The target is a YbaB/EbfC DNA-binding family protein from Streptosporangiaceae.

Target sequence: MSVSTDDSDQLRSLSSWLEPEPELRGRVGAVERDPAPGTLGPVTEALQIALGSGGAVAALSGVVVAWLGSRPGDVTVKLVRGEDQIEVSAGRVRSLDAGKLVDLTAEIAKVLEDPDDR

Starting minibinder sequence: SAIAAIIAHLIAGFLMMIFAKIGGSKEISREEVLEGREIARKFVNGEIDSDEVENKVEEFIEKNNPGPDEDEEEIEYYINLLLELLRKYEENQ

Predicted starting complex, target first:
Amino acid sequence: MSVSTDDSDQLRSLSSWLEPEPELRGRVGAVERDPAPGTLGPVTEALQIALGSGGAVAALSGVVVAWLGSRPGDVTVKLVRGEDQIEVSAGRVRSLDAGKLVDLTAEIAKVLEDPDDR
Amino acid sequence: SAIAAIIAHLIAGFLMMIFAKIGGSKEISREEVLEGREIARKFVNGEIDSDEVENKVEEFIEKNNPGPDEDEEEIEYYINLLLELLRKYEENQ
Repeated sequence: MSVSTDDSDQLRSLSSWLEPEPELRGRVGAVERDPAPGTLGPVTEALQIALGSGGAVAALSGVVVAWLGSRPGDVTVKLVRGEDQIEVSAGRVRSLDAGKLVDLTAEIAKVLEDPDDR
Repeated sequence: SAIAAIIAHLIAGFLMMIFAKIGGSKEISREEVLEGREIARKFVNGEIDSDEVENKVEEFIEKNNPGPDEDEEEIEYYINLLLELLRKYEENQ
């Protein structure tokens, strides 16, 4: 599955939050492109993540929501697994109480669930 | 349960974020990530309770002495969110 943002500079930050998760360790790759003329380095366009278990889906969903809650701006994350996708904005996450955050995270996890596991 | 796993990962994520903001870093360092996750692991395993989690956060604040111009209201907001998540996890037990 893939994760992208409308602010690609934020993907390295998100990757650093995902790396320590036992369910995701060694399963997160960066998709990079060559620097645009006048820029100093490669740009991360997306993260590719191997979801091998329901624990990985829960871990990814929880970390992404917490990470969005920590963003000062209004970044939007798009999570894609096969034909299923969901977009979540930092503004939406920051407007929710704890109960609603749990509900949103469960919604994300259900969208990312392997269809064959359903 | 899947809900308990979701709450546990949210707790870990908000602990990591709180520690990063107190440390004055815009990027999560590996040390802050590991400390936040360890606290979350201990709480989920029943090794510490919610009061002990709050004490560990306060101890980290004391040691790192965030500047007076830092977003104290924002940090306090996230701490309150964390405390609510801890309570919801306990209710889900």

All structures and binding effects here are computed estimates, and none has been tested experimentally.

## Round 1: I28->P

Does I28->P leave the target bound more firmly than the starting binder does?

Prediction: Yes, more firmly.

Both residues rest against target W17 from a binder loop. Binder M17 loses its contact with that tryptophan, but binder E27 gains hydrogen bonds to target S13 and W17 and a salt bridge to R71. Proline restricts the backbone, which may position its neighbor for these bonds. This design becomes the parent sequence, the base for further mutations.

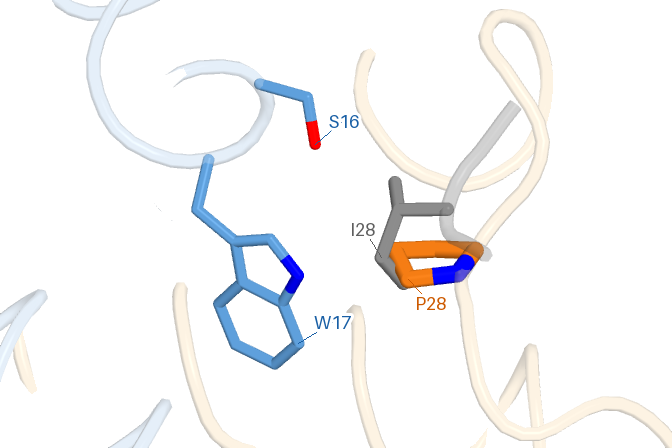
I28->P near target S16 and W17, with the old side chain gray, the new one orange and target residues blue. Throughout, dashed lines are the polar contacts of just the one model drawn; the text counts only contacts that most of the models share.

## Round 2: I7->V

What happens to binding when the binder carries I7->V?

Prediction: Binding probably deteriorates.

Either side chain on helix 1 packs against target V102. Valine is one carbon smaller and may fill the space less well, though the contacts show no difference. I7 stays.

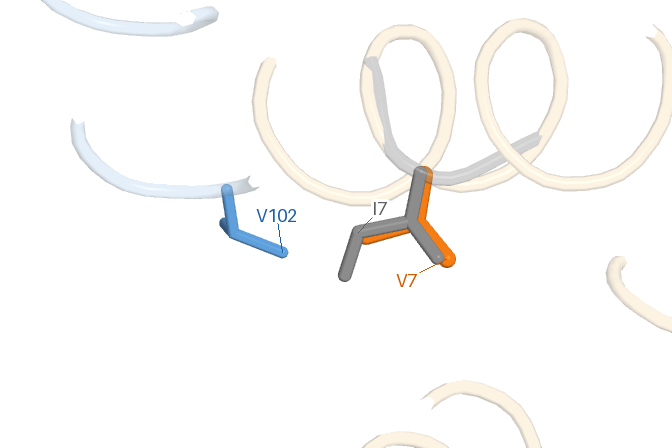
I7->V beside target V102.

## Round 3: R37->S

Does R37->S improve binding, or is it a liability?

Prediction: Neither; it's neutral.

On helix 2, arginine lies along target P20, E21 and P22, bonding to the P20 backbone and pairing with E21's charge. Serine offers only a hydrogen bond to E21. New contacts elsewhere, including binder L34 against target P20, may compensate. The parent keeps R37.

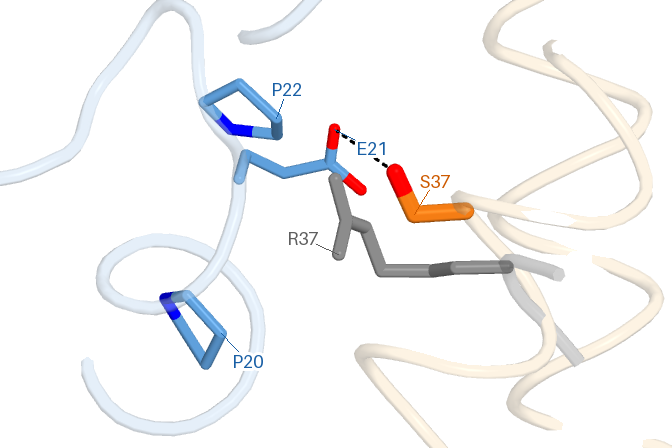
R37->S with target P20, E21 and P22.

## Round 4: V33->M

Where does V33->M belong: stronger binder, weaker binder, or no change?

Prediction: Stronger binder.

Valine on helix 2 touches target P20, whereas methionine reaches S16 and W17. Its longer, flexible side chain plausibly fits well against the broad tryptophan ring. M33 joins the parent sequence.

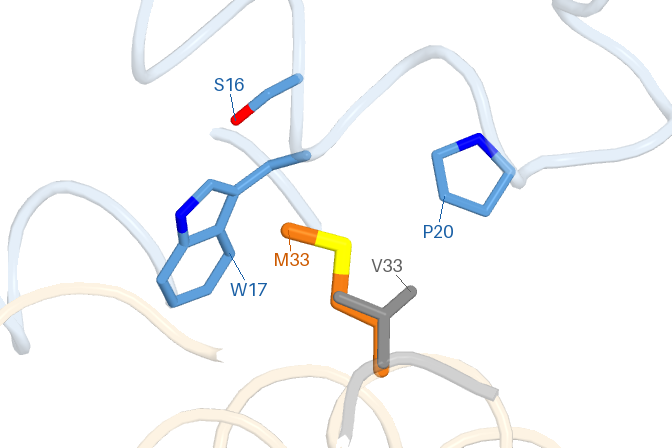
V33->M with target S16, W17 and P20.

## Round 5: E58->K

What does E58->K do to binding?

Prediction: Nothing notable; binding holds steady.

Neither residue makes lasting contact with the target from helix 3, which may explain why reversing the charge matters little. Binder R37 picks up a hydrogen bond to the target W17 backbone, without evident benefit. E58 stays.

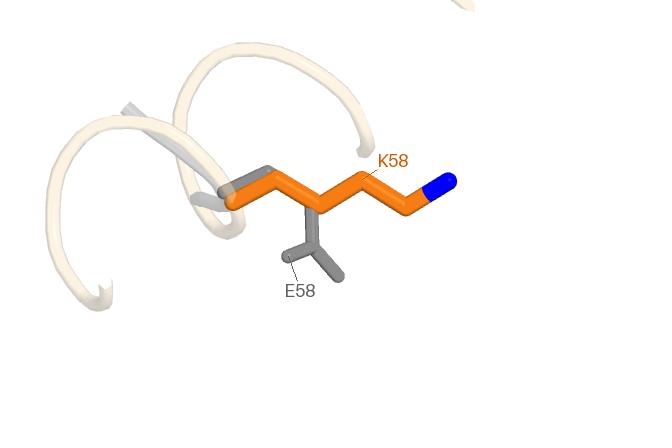
E58->K, with no target residue close enough to draw.

## Round 6: L10->Y

Does L10->Y give a firmer hold on the target than the parent sequence has?

Prediction: No, a much weaker one.

Leucine on helix 1 nestles against target G62, V65 and V102. Tyrosine keeps V65 but shifts to A66 and L101, while binder I6, H9 and F14 lose their contacts with target A106, A58 and A66, respectively. The ring is probably too bulky for this spot and disturbs the surrounding helix contacts. L10 stays.

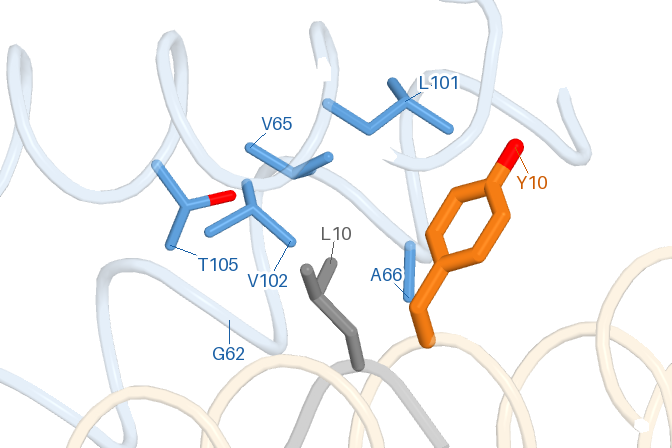
L10->Y among target G62, V65, A66, L101 and V102.

## Round 7: L85->I

How does binding respond to L85->I?

Prediction: It probably stays level.

These equally sized hydrophobic residues both meet target A98 from helix 4, so the branching seems unimportant. A few contacts shift elsewhere, and the parent is unchanged.

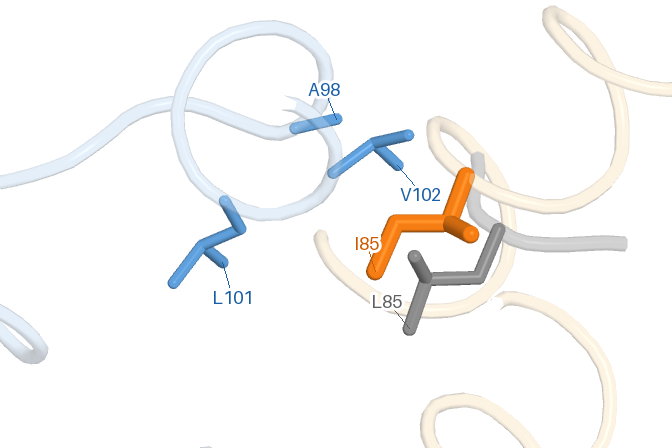
L85->I near target A98, L101 and V102.

## Round 8: M17->T, E27->D, K88->L

Together, do M17->T, E27->D and K88->L help binding or hurt it?

Prediction: They help.

Threonine on helix 1 keeps methionine's contact with target S70. In the loop, aspartate preserves glutamate's bonds to target S13, W17 and R71. Leucine on helix 4 retains target A98 but gives up G99.

Binder F14 now reaches target G69, K21 bonds to the target S70 backbone, and the K26 backbone bonds to target R71. Shorter side chains at 17 and 27 may let this region settle closer, but this round cannot apportion credit. All three enter the parent sequence.

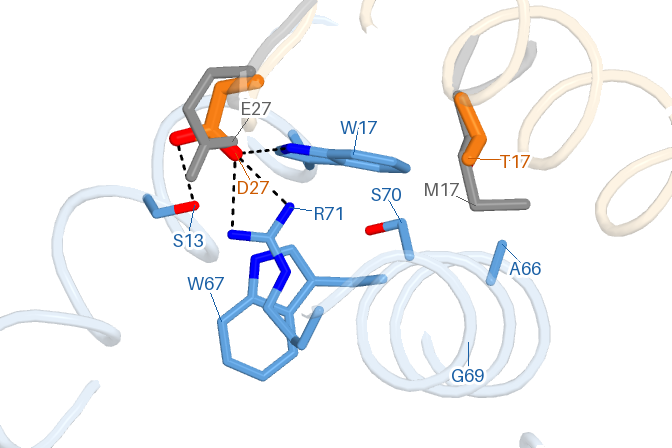
E27->D and M17->T with target S13, W17, S70 and R71.

## Round 9: I3->V

Is the I3->V variant a stronger binder, a weaker one, or unchanged?

Prediction: Unchanged.

Near the start of helix 1, isoleucine only grazes target V102 and A106, and valine grazes V102. There seems to be little packing to lose. I3 stays.

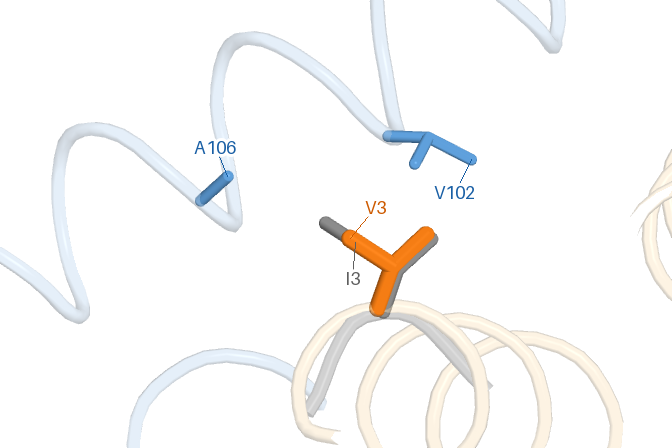
I3->V near target V102 and A106.

## Round 10: L88->K

What effect does L88->K have on binding?

Prediction: Nothing notable.

Restoring lysine keeps the contact with target A98 and recovers G99, while binder Y78 stops packing on target G69. This suggests that round 8's predicted gain owes more to M17->T, E27->D or both. The parent keeps L88.

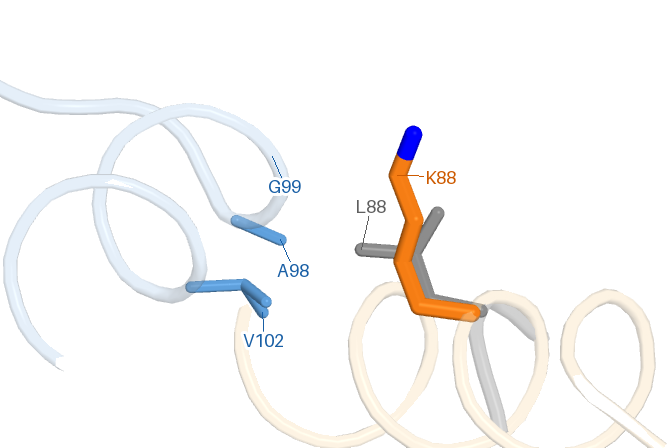
L88->K with target A98, G99 and V102.

## Round 11: A5->L, M16->Q, T17->R

With A5->L, M16->Q and T17->R, is the target held more firmly than by the parent sequence?

Prediction: No, less firmly.

All three sit on helix 1. Leucine makes fuller contact with target A58, and arginine adds packing and a backbone hydrogen bond at target G69. Glutamine, however, largely gives up methionine's contact with target W17. Binder H9 and L10 also lose target G62, and F14 loses G69. Poorer seating of the helix may outweigh the additions, though no single mutation can be blamed. None is kept.

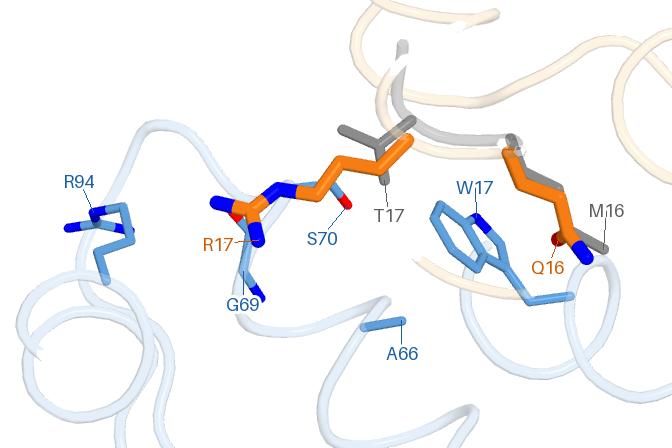
T17->R and M16->Q near target W17, G69 and S70.

## Round 12: E84->Y

What becomes of binding with E84->Y?

Prediction: It probably stays level.

Glutamate on helix 4 only brushes target A98, whereas tyrosine packs against it. Meanwhile, binder R37 loses its salt bridge to target E21. The changes may cancel, or both may be minor. E84 stays.

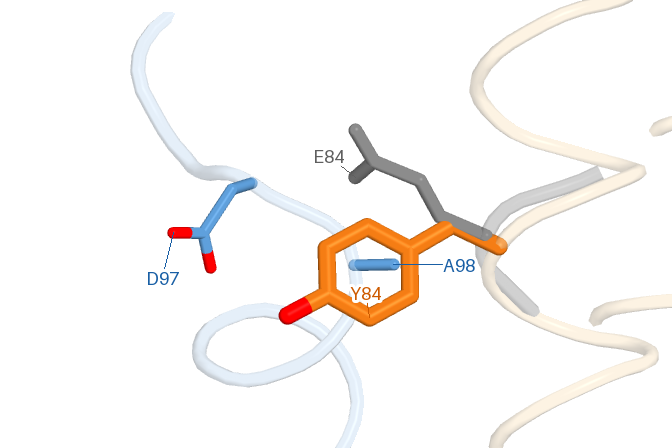
E84->Y beside target D97 and A98.

## Round 13: E84->A

Is E84->A an asset or a liability?

Prediction: Neither; binding is about the same.

Alanine, like glutamate, makes only glancing contact with target A98. With acidic, aromatic and small residues faring alike, position 84 appears to contribute little. The parent is unchanged.

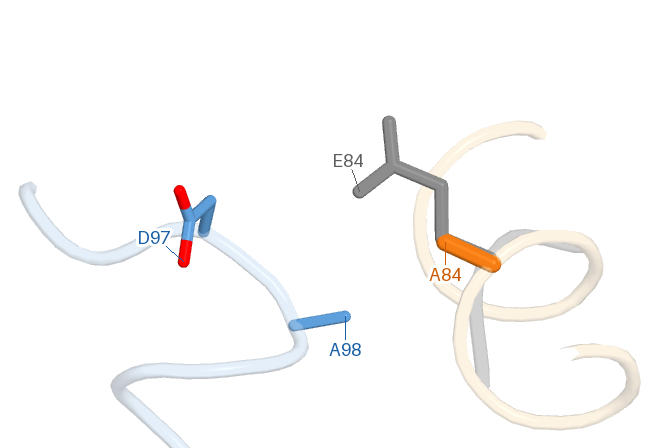
E84->A beside target D97 and A98.

## Round 14: I6->M

Which bin fits I6->M: stronger, weaker, or no change?

Prediction: No change.

Methionine on helix 1 keeps isoleucine's contacts with target T105 and A106 and extends to A58 and A109. Binder H9 loses target A58 but bonds to E21. Either hydrophobic residue seems adequate, so touching more residues need not mean tighter binding. I6 stays.

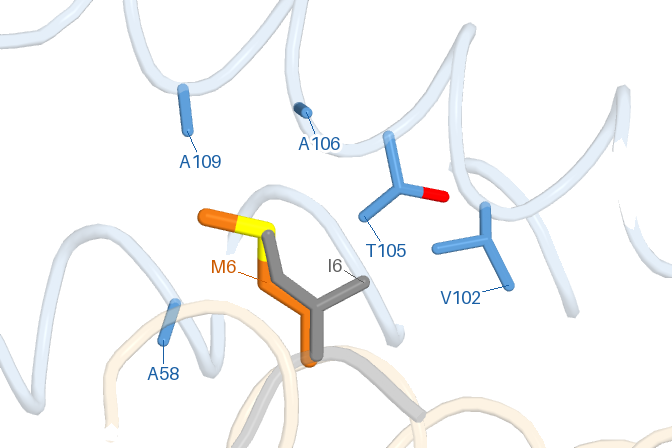
I6->M with target A58, T105, A106 and A109.

## Round 15: K26->N

What does K26->N do to binding?

Prediction: Binding holds steady.

Both loop residues lean on target P72 and hydrogen-bond to R71 through their own backbone. That bond needs no particular side chain, which probably explains the tolerance. K26 stays.

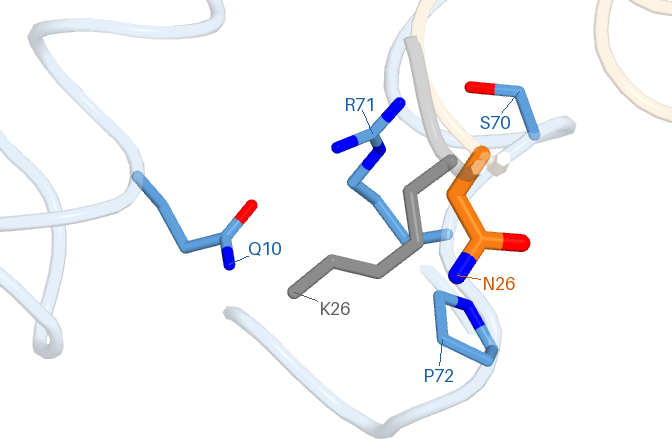
K26->N near target R71 and P72.

## Round 16: M33->Y

Does M33->Y bind the target more firmly than the parent sequence does?

Prediction: No, about as firmly.

Tyrosine trades methionine's contact with target W17 for packing on P20 and hydrogen bonds to the backbone and side chain of E21. Binder M16 loses target W17, and R37 stops packing on P20. The exchange appears even, suggesting that long residues can serve here in different ways. M33 stays.

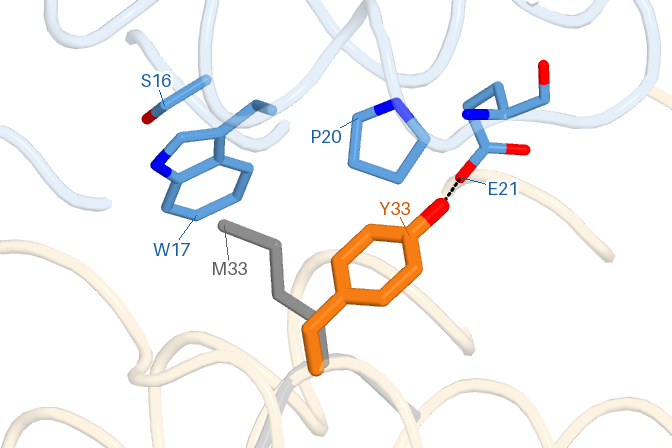
M33->Y with target W17, P20 and E21.

## Round 17: L10->F, G13->Q, L88->F

What happens to binding when the binder carries L10->F, G13->Q and L88->F?

Prediction: It probably deteriorates sharply.

F10 loses target G62 while spreading onto A66, L101 and T105. Nearby on helix 1, glutamine replaces a glycine that hardly touched the target, packing on A66 and bonding to E21. F88 moves from target A98 to V102.

Binder H9, F14 and M16 lose target A58, G69 and W17, respectively. The resemblance to round 6 makes the ring at position 10 a suspect, but the other mutations may contribute. All are discarded.

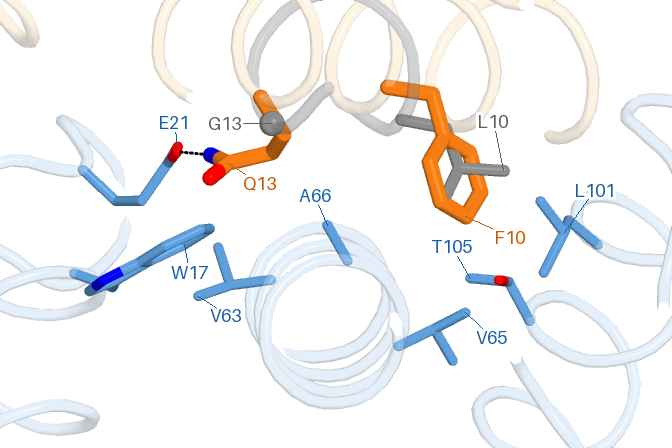
L10->F and G13->Q near target E21, V65, A66, L101 and T105.

## Round 18: F14->Y, M16->V, L88->T

Do F14->Y, M16->V and L88->T improve binding, or impair it?

Prediction: Neither; the combination is neutral.

On helix 1, tyrosine keeps target A66 and L101 but loses G69, and valine still packs on W17. Threonine at 88 only skims target A98 and V102. Preserving the aromatic and hydrophobic contacts may be enough, although opposing effects could be hidden. None is carried forward.

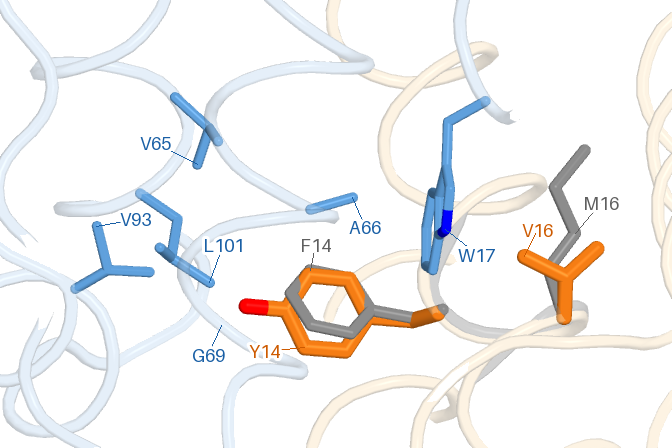
F14->Y and M16->V with target W17, A66, G69 and L101.

## What this target wants

The best design comes from round 8 and carries M17->T, E27->D, I28->P, V33->M and K88->L. It is predicted to bind far better than the start, with a confidently modeled interface.

Final sequence: SAIAAIIAHLIAGFLMTIFAKIGGSKDPSREEMLEGREIARKFVNGEIDSDEVENKVEEFIEKNNPGPDEDEEEIEYYINLLLELLRLYEENQ

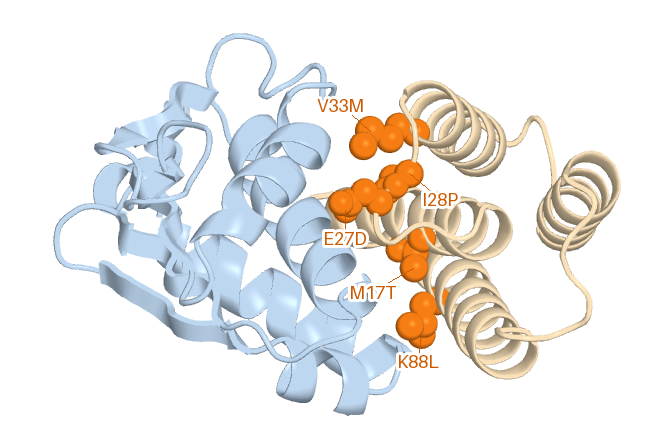
The final complex, with the target pale blue, the binder pale orange and side chains that differ from the start as orange spheres.

The predictions favor a closely fitted hydrophobic face on binder helix 1: isoleucine or methionine at 6, isoleucine at 7, leucine at 10 and an aromatic residue at 14. These cover target G62, V65, A66 and the L101 to A106 stretch, with binder Y78, L81 and L85 alongside.

Around target W17, they favor proline at binder 28, a hydrophobic residue at 16 and a long side chain such as methionine at 33. An acidic residue at 27 links target S13, W17 and R71, and the best design pairs aspartate there with threonine at 17.

Binder positions 3, 26, 37, 58, 84 and 88 tolerate the single substitutions tried. The predictions argue against shortening I7 and, most strongly, against an aromatic ring at position 10, where new contacts come at the expense of neighboring ones.